# Nanobody substitutions against a Shewanella acetyltransferase

The target is [ribosomal protein bS18]-alanine N-acetyltransferase from Shewanella.

Target sequence: MAHIASLAHSHPMSLSTIETCFGSLYTSIGVYLEGELQGFAILHQIFEDATLMDICIAPKSQGRGLGHLLLLHVIATACEGGAETLFLEVRESGVAAKALYIRDGFKETGRRKGYYKTEDGSEDAILMELHLSR

Starting nanobody, numbered sequentially: QLQLVESGGGLVQAGGSLRLSCTASGFTVWEGWFRQGPGKEREFVASIFVSSGSTYYADSVKGRFTISRDNAKNTLYLQMNSLKSEDTAVYYCAAARRLSSNTQEIELYWGKGTRVTVSS

The predicted pose of the binder on its target:
Amino acid sequence: MAHIASLAHSHPMSLSTIETCFGSLYTSIGVYLEGELQGFAILHQIFEDATLMDICIAPKSQGRGLGHLLLLHVIATACEGGAETLFLEVRESGVAAKALYIRDGFKETGRRKGYYKTEDGSEDAILMELHLSR
Amino acid sequence: QLQLVESGGGLVQAGGSLRLSCTASGFTVWEGWFRQGPGKEREFVASIFVSSGSTYYADSVKGRFTISRDNAKNTLYLQMNSLKSEDTAVYYCAAARRLSSNTQEIELYWGKGTRVTVSS
Repeated sequence: MAHIASLAHSHPMSLSTIETCFGSLYTSIGVYLEGELQGFAILHQIFEDATLMDICIAPKSQGRGLGHLLLLHVIATACEGGAETLFLEVRESGVAAKALYIRDGFKETGRRKGYYKTEDGSEDAILMELHLSR
Repeated sequence: QLQLVESGGGLVQAGGSLRLSCTASGFTVWEGWFRQGPGKEREFVASIFVSSGSTYYADSVKGRFTISRDNAKNTLYLQMNSLKSEDTAVYYCAAARRLSSNTQEIELYWGKGTRVTVSS
């Protein structure tokens, strides 16, 4: 979970720089509770294809359904932008994240062997897709 | 500060129906229902985007539950039909309000929950 927050502490400035380089293809979605940031997501979209680039929930806020709520807002944002498919990649070991994605209708479509580096070697990425209703 | 007030919970026999309500004290961009059964984590049930009217349902409730809004009353509803014992839970209203017109920053609010018990 910590690695998906790599953009969090530099989020406003880093995202603005990214948007300048690629135009307005990236969207940030932040969720606040009592004035405190609980999580955020980064969505990339080109026409009918959207990709969830990053999703992070603060450790103290996990287990309270906030990941699901944030994911639903990502899905809605992608739909409003005209996306027909939402893609993501998740660590093989990311059991909780995969369960969340499956609960919301994502289907596993592939695997990239050794995609993520770990202390003891590497870890596969699971490729998942959600087909969006129009 | 947005306030959410749920009502409509209660005891009902399997196969029966209930209608939950949630009144918000201000404008929202997204509203939804979550539930938490005994010994389980809070799970998504249904949601609606206020502007577009787009709705989303968990697979476990599709065809049985209907989410809707009365925009004039700023009130969210969940019509629950064909209730099963597995639907027994505390149902929470949730809402999001946009923090700024120029960002996708949202502020999340939860209601206190209303208990639904489905007897077999």

Every structure and every effect on binding described here comes from computation, not experiment.

## Step 1

What happens to affinity when I106N+L108G is introduced into the binder?

Prediction: Affinity falls, so the starting design remains the reference, the best design so far. Neither version has a reliable pose. Losing two hydrophobic side chains may be costly, but their effects cannot be separated.

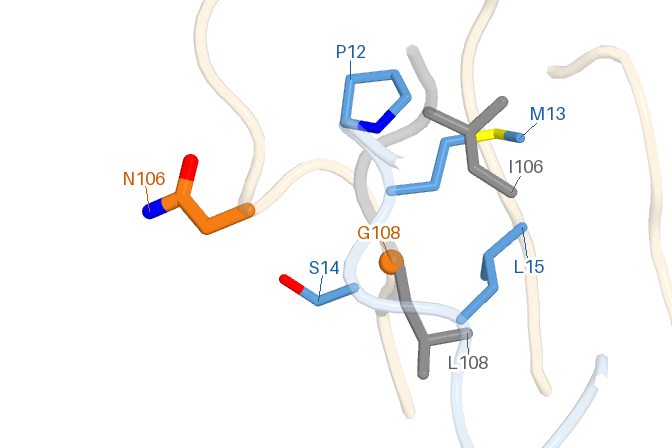
I106N+L108G near target P12, M13, S14 and L15, with the old binder overlaid on the new pose (old side chains gray, new orange, target blue). Only one of the repeated predictions is pictured each time, with dashes for its possible hydrogen bonds; a bond that most other predictions lack is treated as absent in the text.

## Step 2

Is the W30Y variant expected to bind more strongly?

Prediction: No, it appears comparable, and W30 stays. Exchanging one aromatic ring for another leaves the binder's placement uncertain.

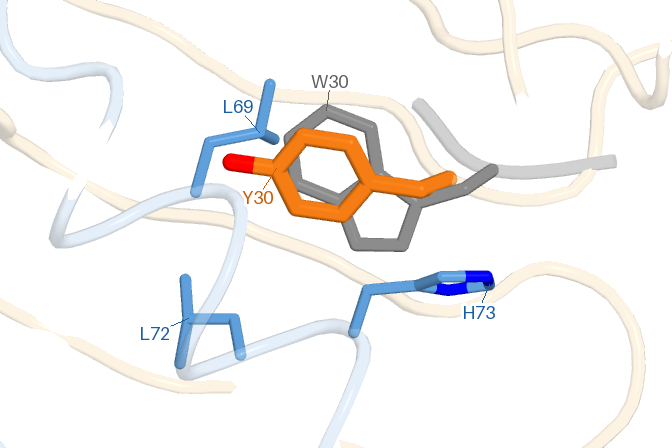
W30Y with target L69, L72 and H73.

## Step 3

Does W30Q+L108S make this binder stickier?

Prediction: No, less sticky, and the pair is dropped. Both substitutions trade hydrophobic bulk for polarity, but no dependable pose shows which matters.

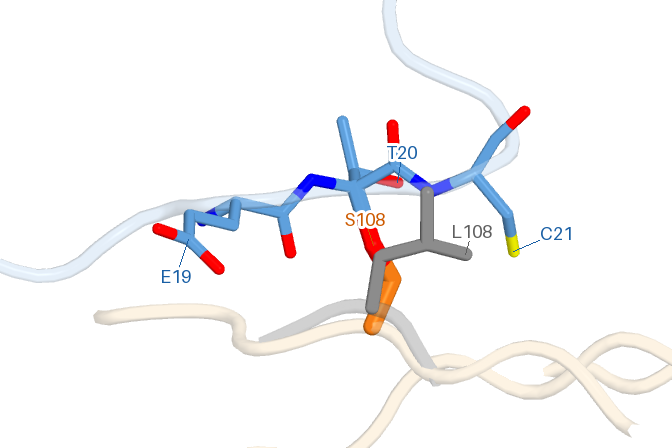
L108S near target E19, T20 and C21, with the old binder overlaid on the new pose.

## Step 4

Does S47L+L108F improve binding, or is it a liability?

Prediction: It's a liability and is set aside. Both side chains gain hydrophobic bulk, yet the pose stays unresolved, leaving the decline unexplained.

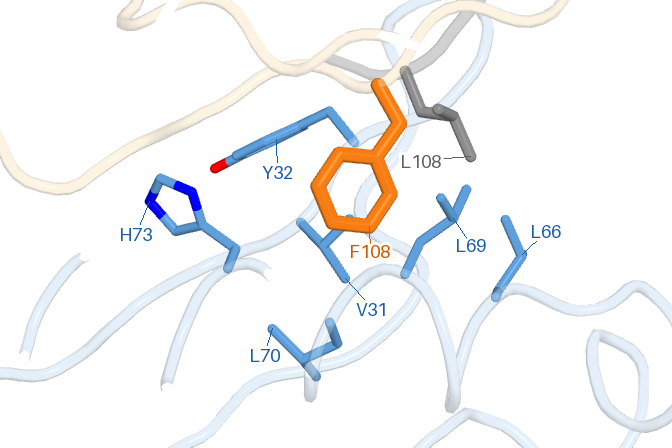
L108F with target V31, Y32, L66 and L69.

## Step 5

Does Q104T undermine the reference's binding?

Prediction: No, it keeps pace, though Q104 is retained. Threonine is shorter and still polar, and neither version docks clearly enough to compare contacts.

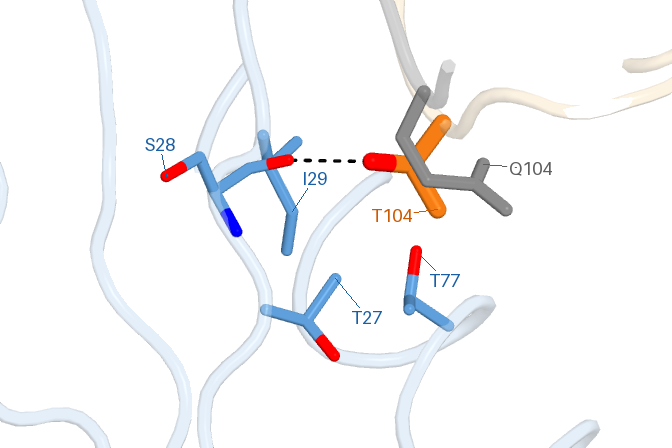
Q104T with target T27, S28, I29 and T77.

## Step 6

Does the F49H variant hold on more tightly?

Prediction: Seemingly not; its grip stays similar. A defined pose does emerge, with binder H49 against target helix residues A76 and E80, hydrogen-bonding to the latter. F49 nevertheless stays.

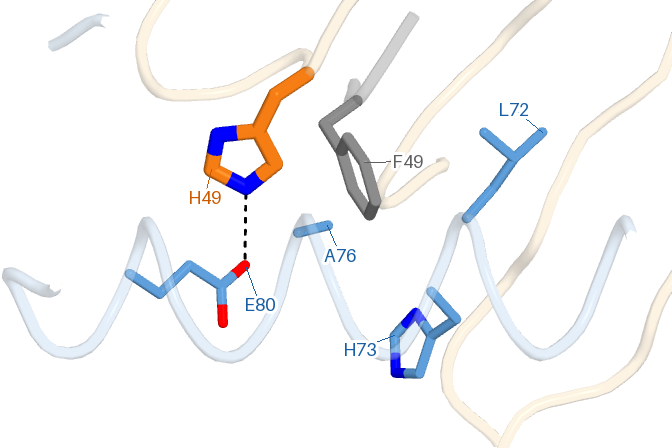
F49H with target L72, H73, A76 and E80.

## Step 7

What happens to affinity with L108W?

Prediction: Affinity falls, and L108 stays. There are no trustworthy contacts to explain why, but this lone substitution shows that more hydrophobic bulk need not help here.

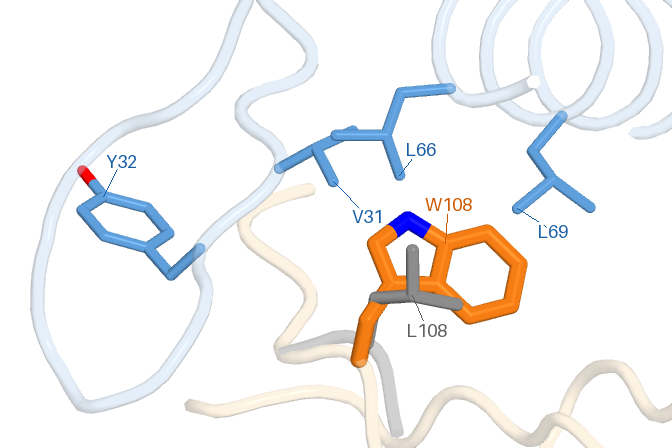
L108W with target V31, Y32, L66 and L69.

## Step 8

Is the R97E+I106L variant expected to bind more strongly?

Prediction: No, it appears comparable and is not kept. It does settle into a pose, where binder L106 forms backbone hydrogen bonds with target strand residues G30 and Y32 and touches target H73. Binder E97, now opposite in charge, makes no consistent target contact.

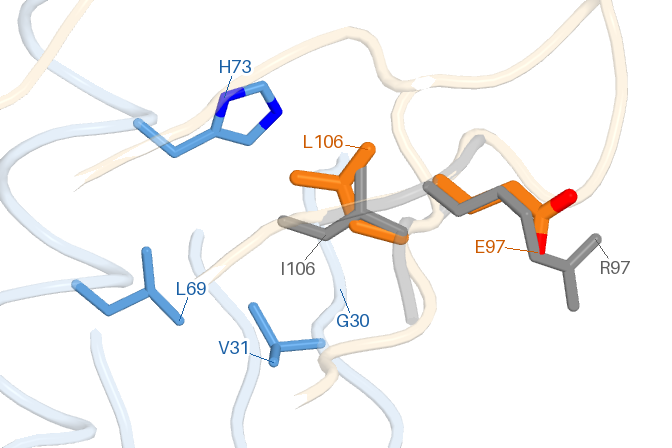
R97E+I106L with target G30, V31, L69 and H73.

## Step 9

Does E105S make this binder stickier?

Prediction: Yes, stickier, and it becomes the reference. The previously uncertain pose is now defined, with binder S105 resting on target G30 and hydrogen-bonding to its backbone. A small, neutral hydroxyl probably fits against this strand better than a long, charged glutamate.

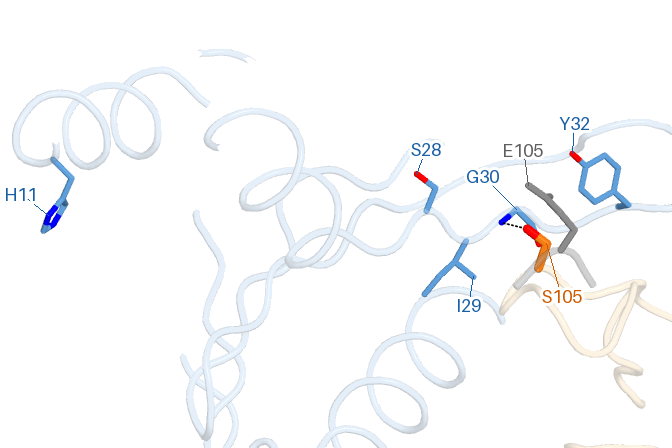
E105S with target S28, I29, G30 and Y32.

## Step 10

Does I106L improve binding, or is it a liability?

Prediction: It improves binding and is carried forward. Leucine keeps isoleucine's backbone bonds to target G30 and Y32 and its contact with H73, but loses target V31. Binder W110 now meets target L33, while binder F34 and L108 leave target L69 and binder F44 leaves target L72.

These contacts do not clearly explain the gain; leucine's different branching may seat the segment better. The neutral result in step 8 could reflect the accompanying R97E or the absence of E105S.

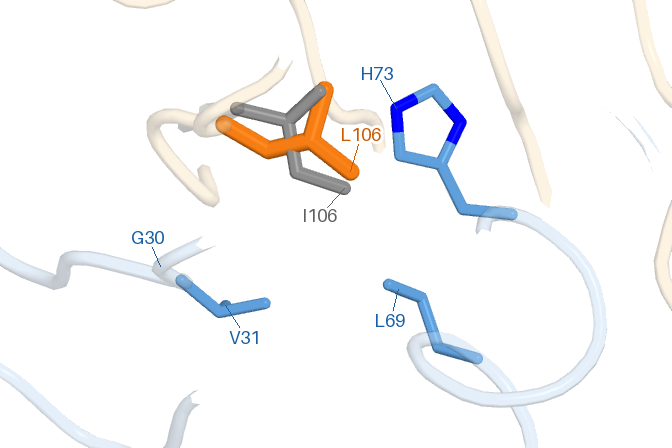
I106L with target G30, V31, L69 and H73.

## Step 11

Does Y56N undermine what the reference already does well?

Prediction: No, it keeps pace, but is not adopted. Binder Y56 lies against target H68, L72 and R103 and hydrogen-bonds to R103. Asparagine retains only L72, and binder F49 loses target H73, so those lost contacts seem dispensable here.

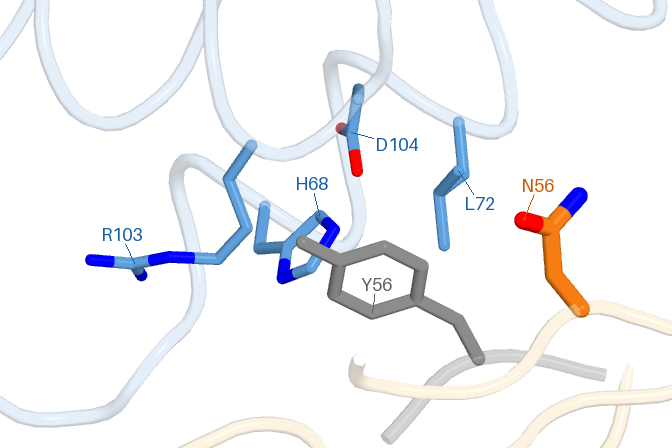
Y56N with target H68, L72, R103 and D104.

## Step 12

Does the W30M+L106Y variant hold on more tightly?

Prediction: Seemingly not; its grip loosens sharply, and the reference stands. Beforehand, binder W30 touches target L69, while binder L106 pairs with the target strand beside H73. Afterward, no reliable pose remains. Tyrosine may crowd the space between strand and helix, though losing tryptophan could also contribute.

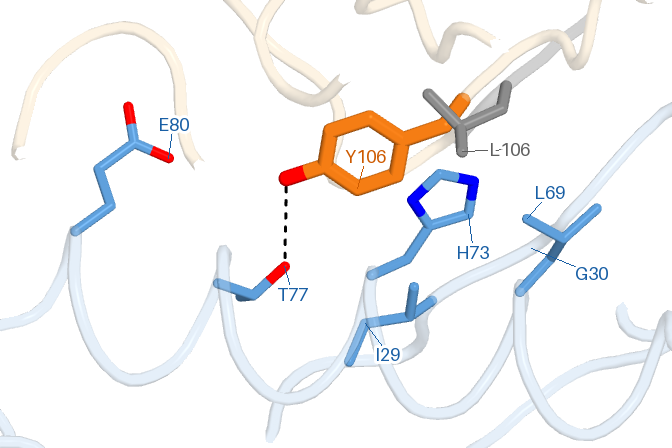
L106Y with target I29, G30, L69 and H73.

## Step 13

What happens to affinity with E107Q?

Prediction: Affinity holds steady, and E107 stays. Glutamate only grazes target Y32, whereas glutamine lies against it and hydrogen-bonds to its backbone. The salt bridge between binder R98 and target E80 disappears, possibly offsetting that gain.

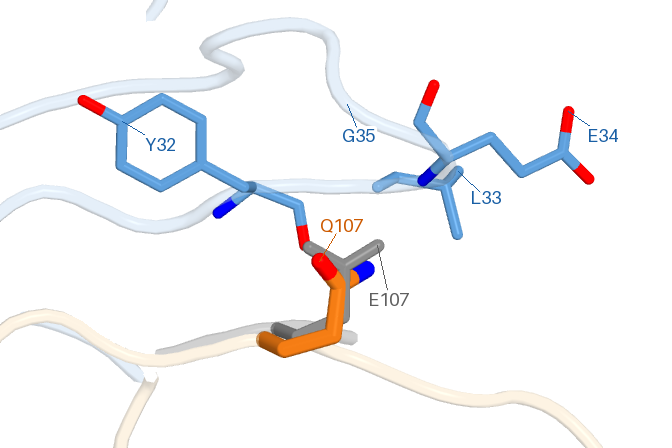
E107Q with target Y32, L33, E34 and G35.

## Step 14

Is the Q104G+S105T variant expected to bind more strongly?

Prediction: No, it appears to bind far more weakly and is discarded. In the reference, binder Q104 touches target T27, I29 and T77 and hydrogen-bonds to H73, while binder S105 sits on target G30. The variant cannot be placed reliably. Glycine removes a side chain and threonine adds a methyl group beside the strand; either or both could be responsible.

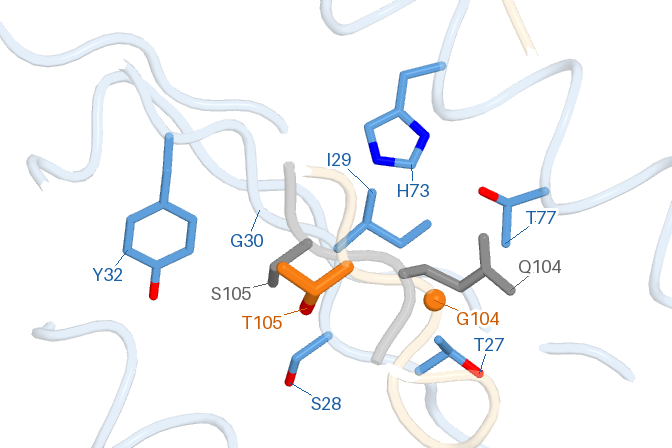
Q104G+S105T with target T27, I29, G30, H73 and T77.

## Step 15

Does W30I make this binder stickier?

Prediction: No, less sticky, so W30 remains. Isoleucine contacts target H73 instead of L69. Binder F34 and F44 regain target L69 and L72, respectively, while binder R98 loses its bridge to target E80. A broad ring may cover this helix better, consistent with tyrosine being tolerated earlier.

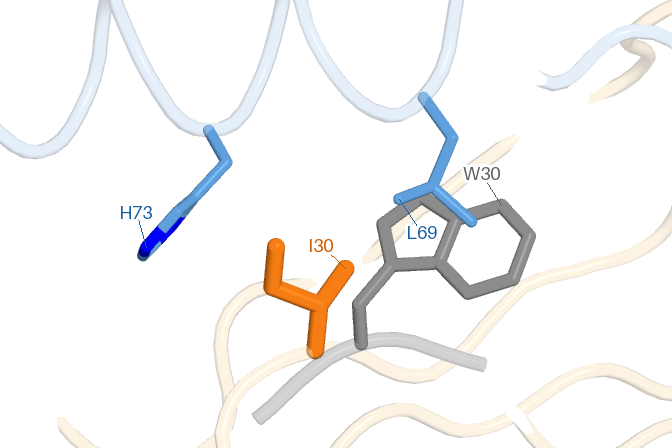
W30I with target L69 and H73.

## Step 16

Does Q104T improve the current reference's binding, or is it a liability?

Prediction: It's a liability, and Q104 stays. Threonine keeps the contact with target T27 and the backbone bond to target H73, but loses I29, T77 and the side-chain bond to H73. Since this substitution is neutral in step 5, glutamine's reach may matter only once the segment is seated.

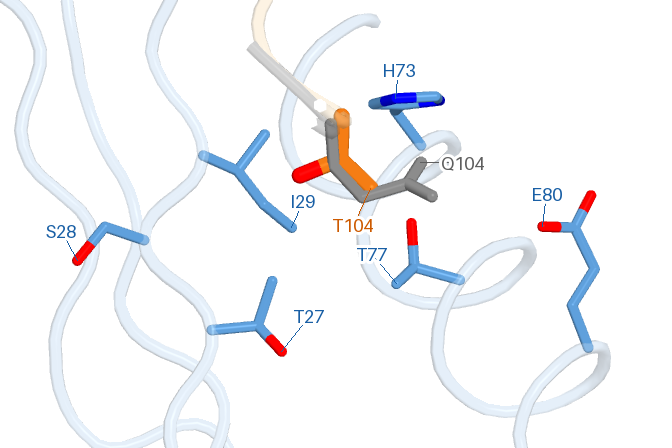
Q104T with target T27, I29, H73 and T77.

## Step 17

Does F49Y+Y56W undermine what the reference already does well?

Prediction: No, it builds on it and becomes the reference. Binder Y49 preserves phenylalanine's contacts with target L72, H73 and A76 and adds a hydrogen bond to H73. Binder W56 still meets target H68 and R103 but gives up L72 and the hydrogen bond to R103. Binder R98 also loses its bridge to target E80. The added hydroxyl or the larger ring may help, but neither is tested alone.

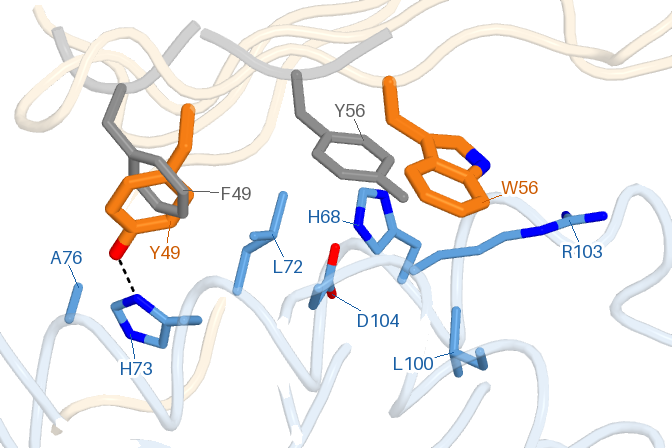
F49Y+Y56W with target H68, L72, H73, A76 and R103.

## Which design ranks highest?

The best design carries F49Y+Y56W+E105S+I106L. It is predicted to bind far better than the start, with a confidently modelled interface.

Final sequence: QLQLVESGGGLVQAGGSLRLSCTASGFTVWEGWFRQGPGKEREFVASIYVSSGSTWYADSVKGRFTISRDNAKNTLYLQMNSLKSEDTAVYYCAAARRLSSNTQSLELYWGKGTRVTVSS

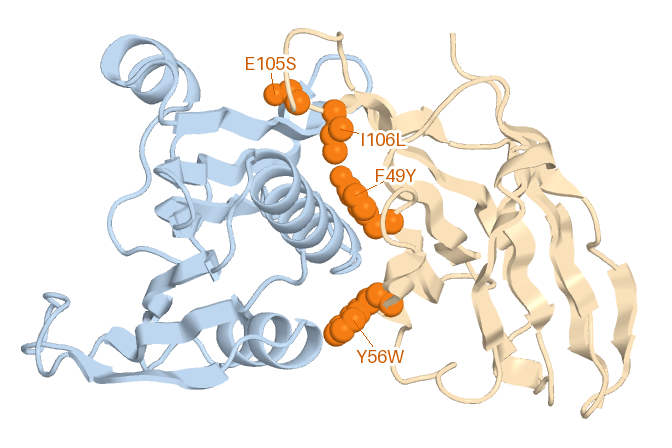
The final complex, with the target pale blue, the binder pale orange and the substituted side chains as orange spheres.

## What does this target want from a binder?

The predictions favor a binder segment, residues 104–108, running along the target's strand, with the backbones of L106 and L108 pairing with target G30 and Y32. They prefer a long, polar glutamine at 104 to reach target H73 and T77, and a small serine at 105 against target G30. Leucines at 106 and 108 cover the hydrophobic patch of target V31, L66 and L69.

On the neighboring helices, they favor aromatics: binder W30 on target L69, and binder Y49 across target L72, H73 and A76. Binder W56 meets target H68 and R103, although position 56 appears tolerant. Binder D59 adds a salt bridge to target R103, despite the like charge of binder K62 nearby.

They argue against glutamate at 105, threonine at 104, isoleucine at 30 and tryptophan at 108; indeed, every variant replacing L108 fares worse. The largest predicted losses come from W30M+L106Y and Q104G+S105T, both of which alter the strand-pairing segment.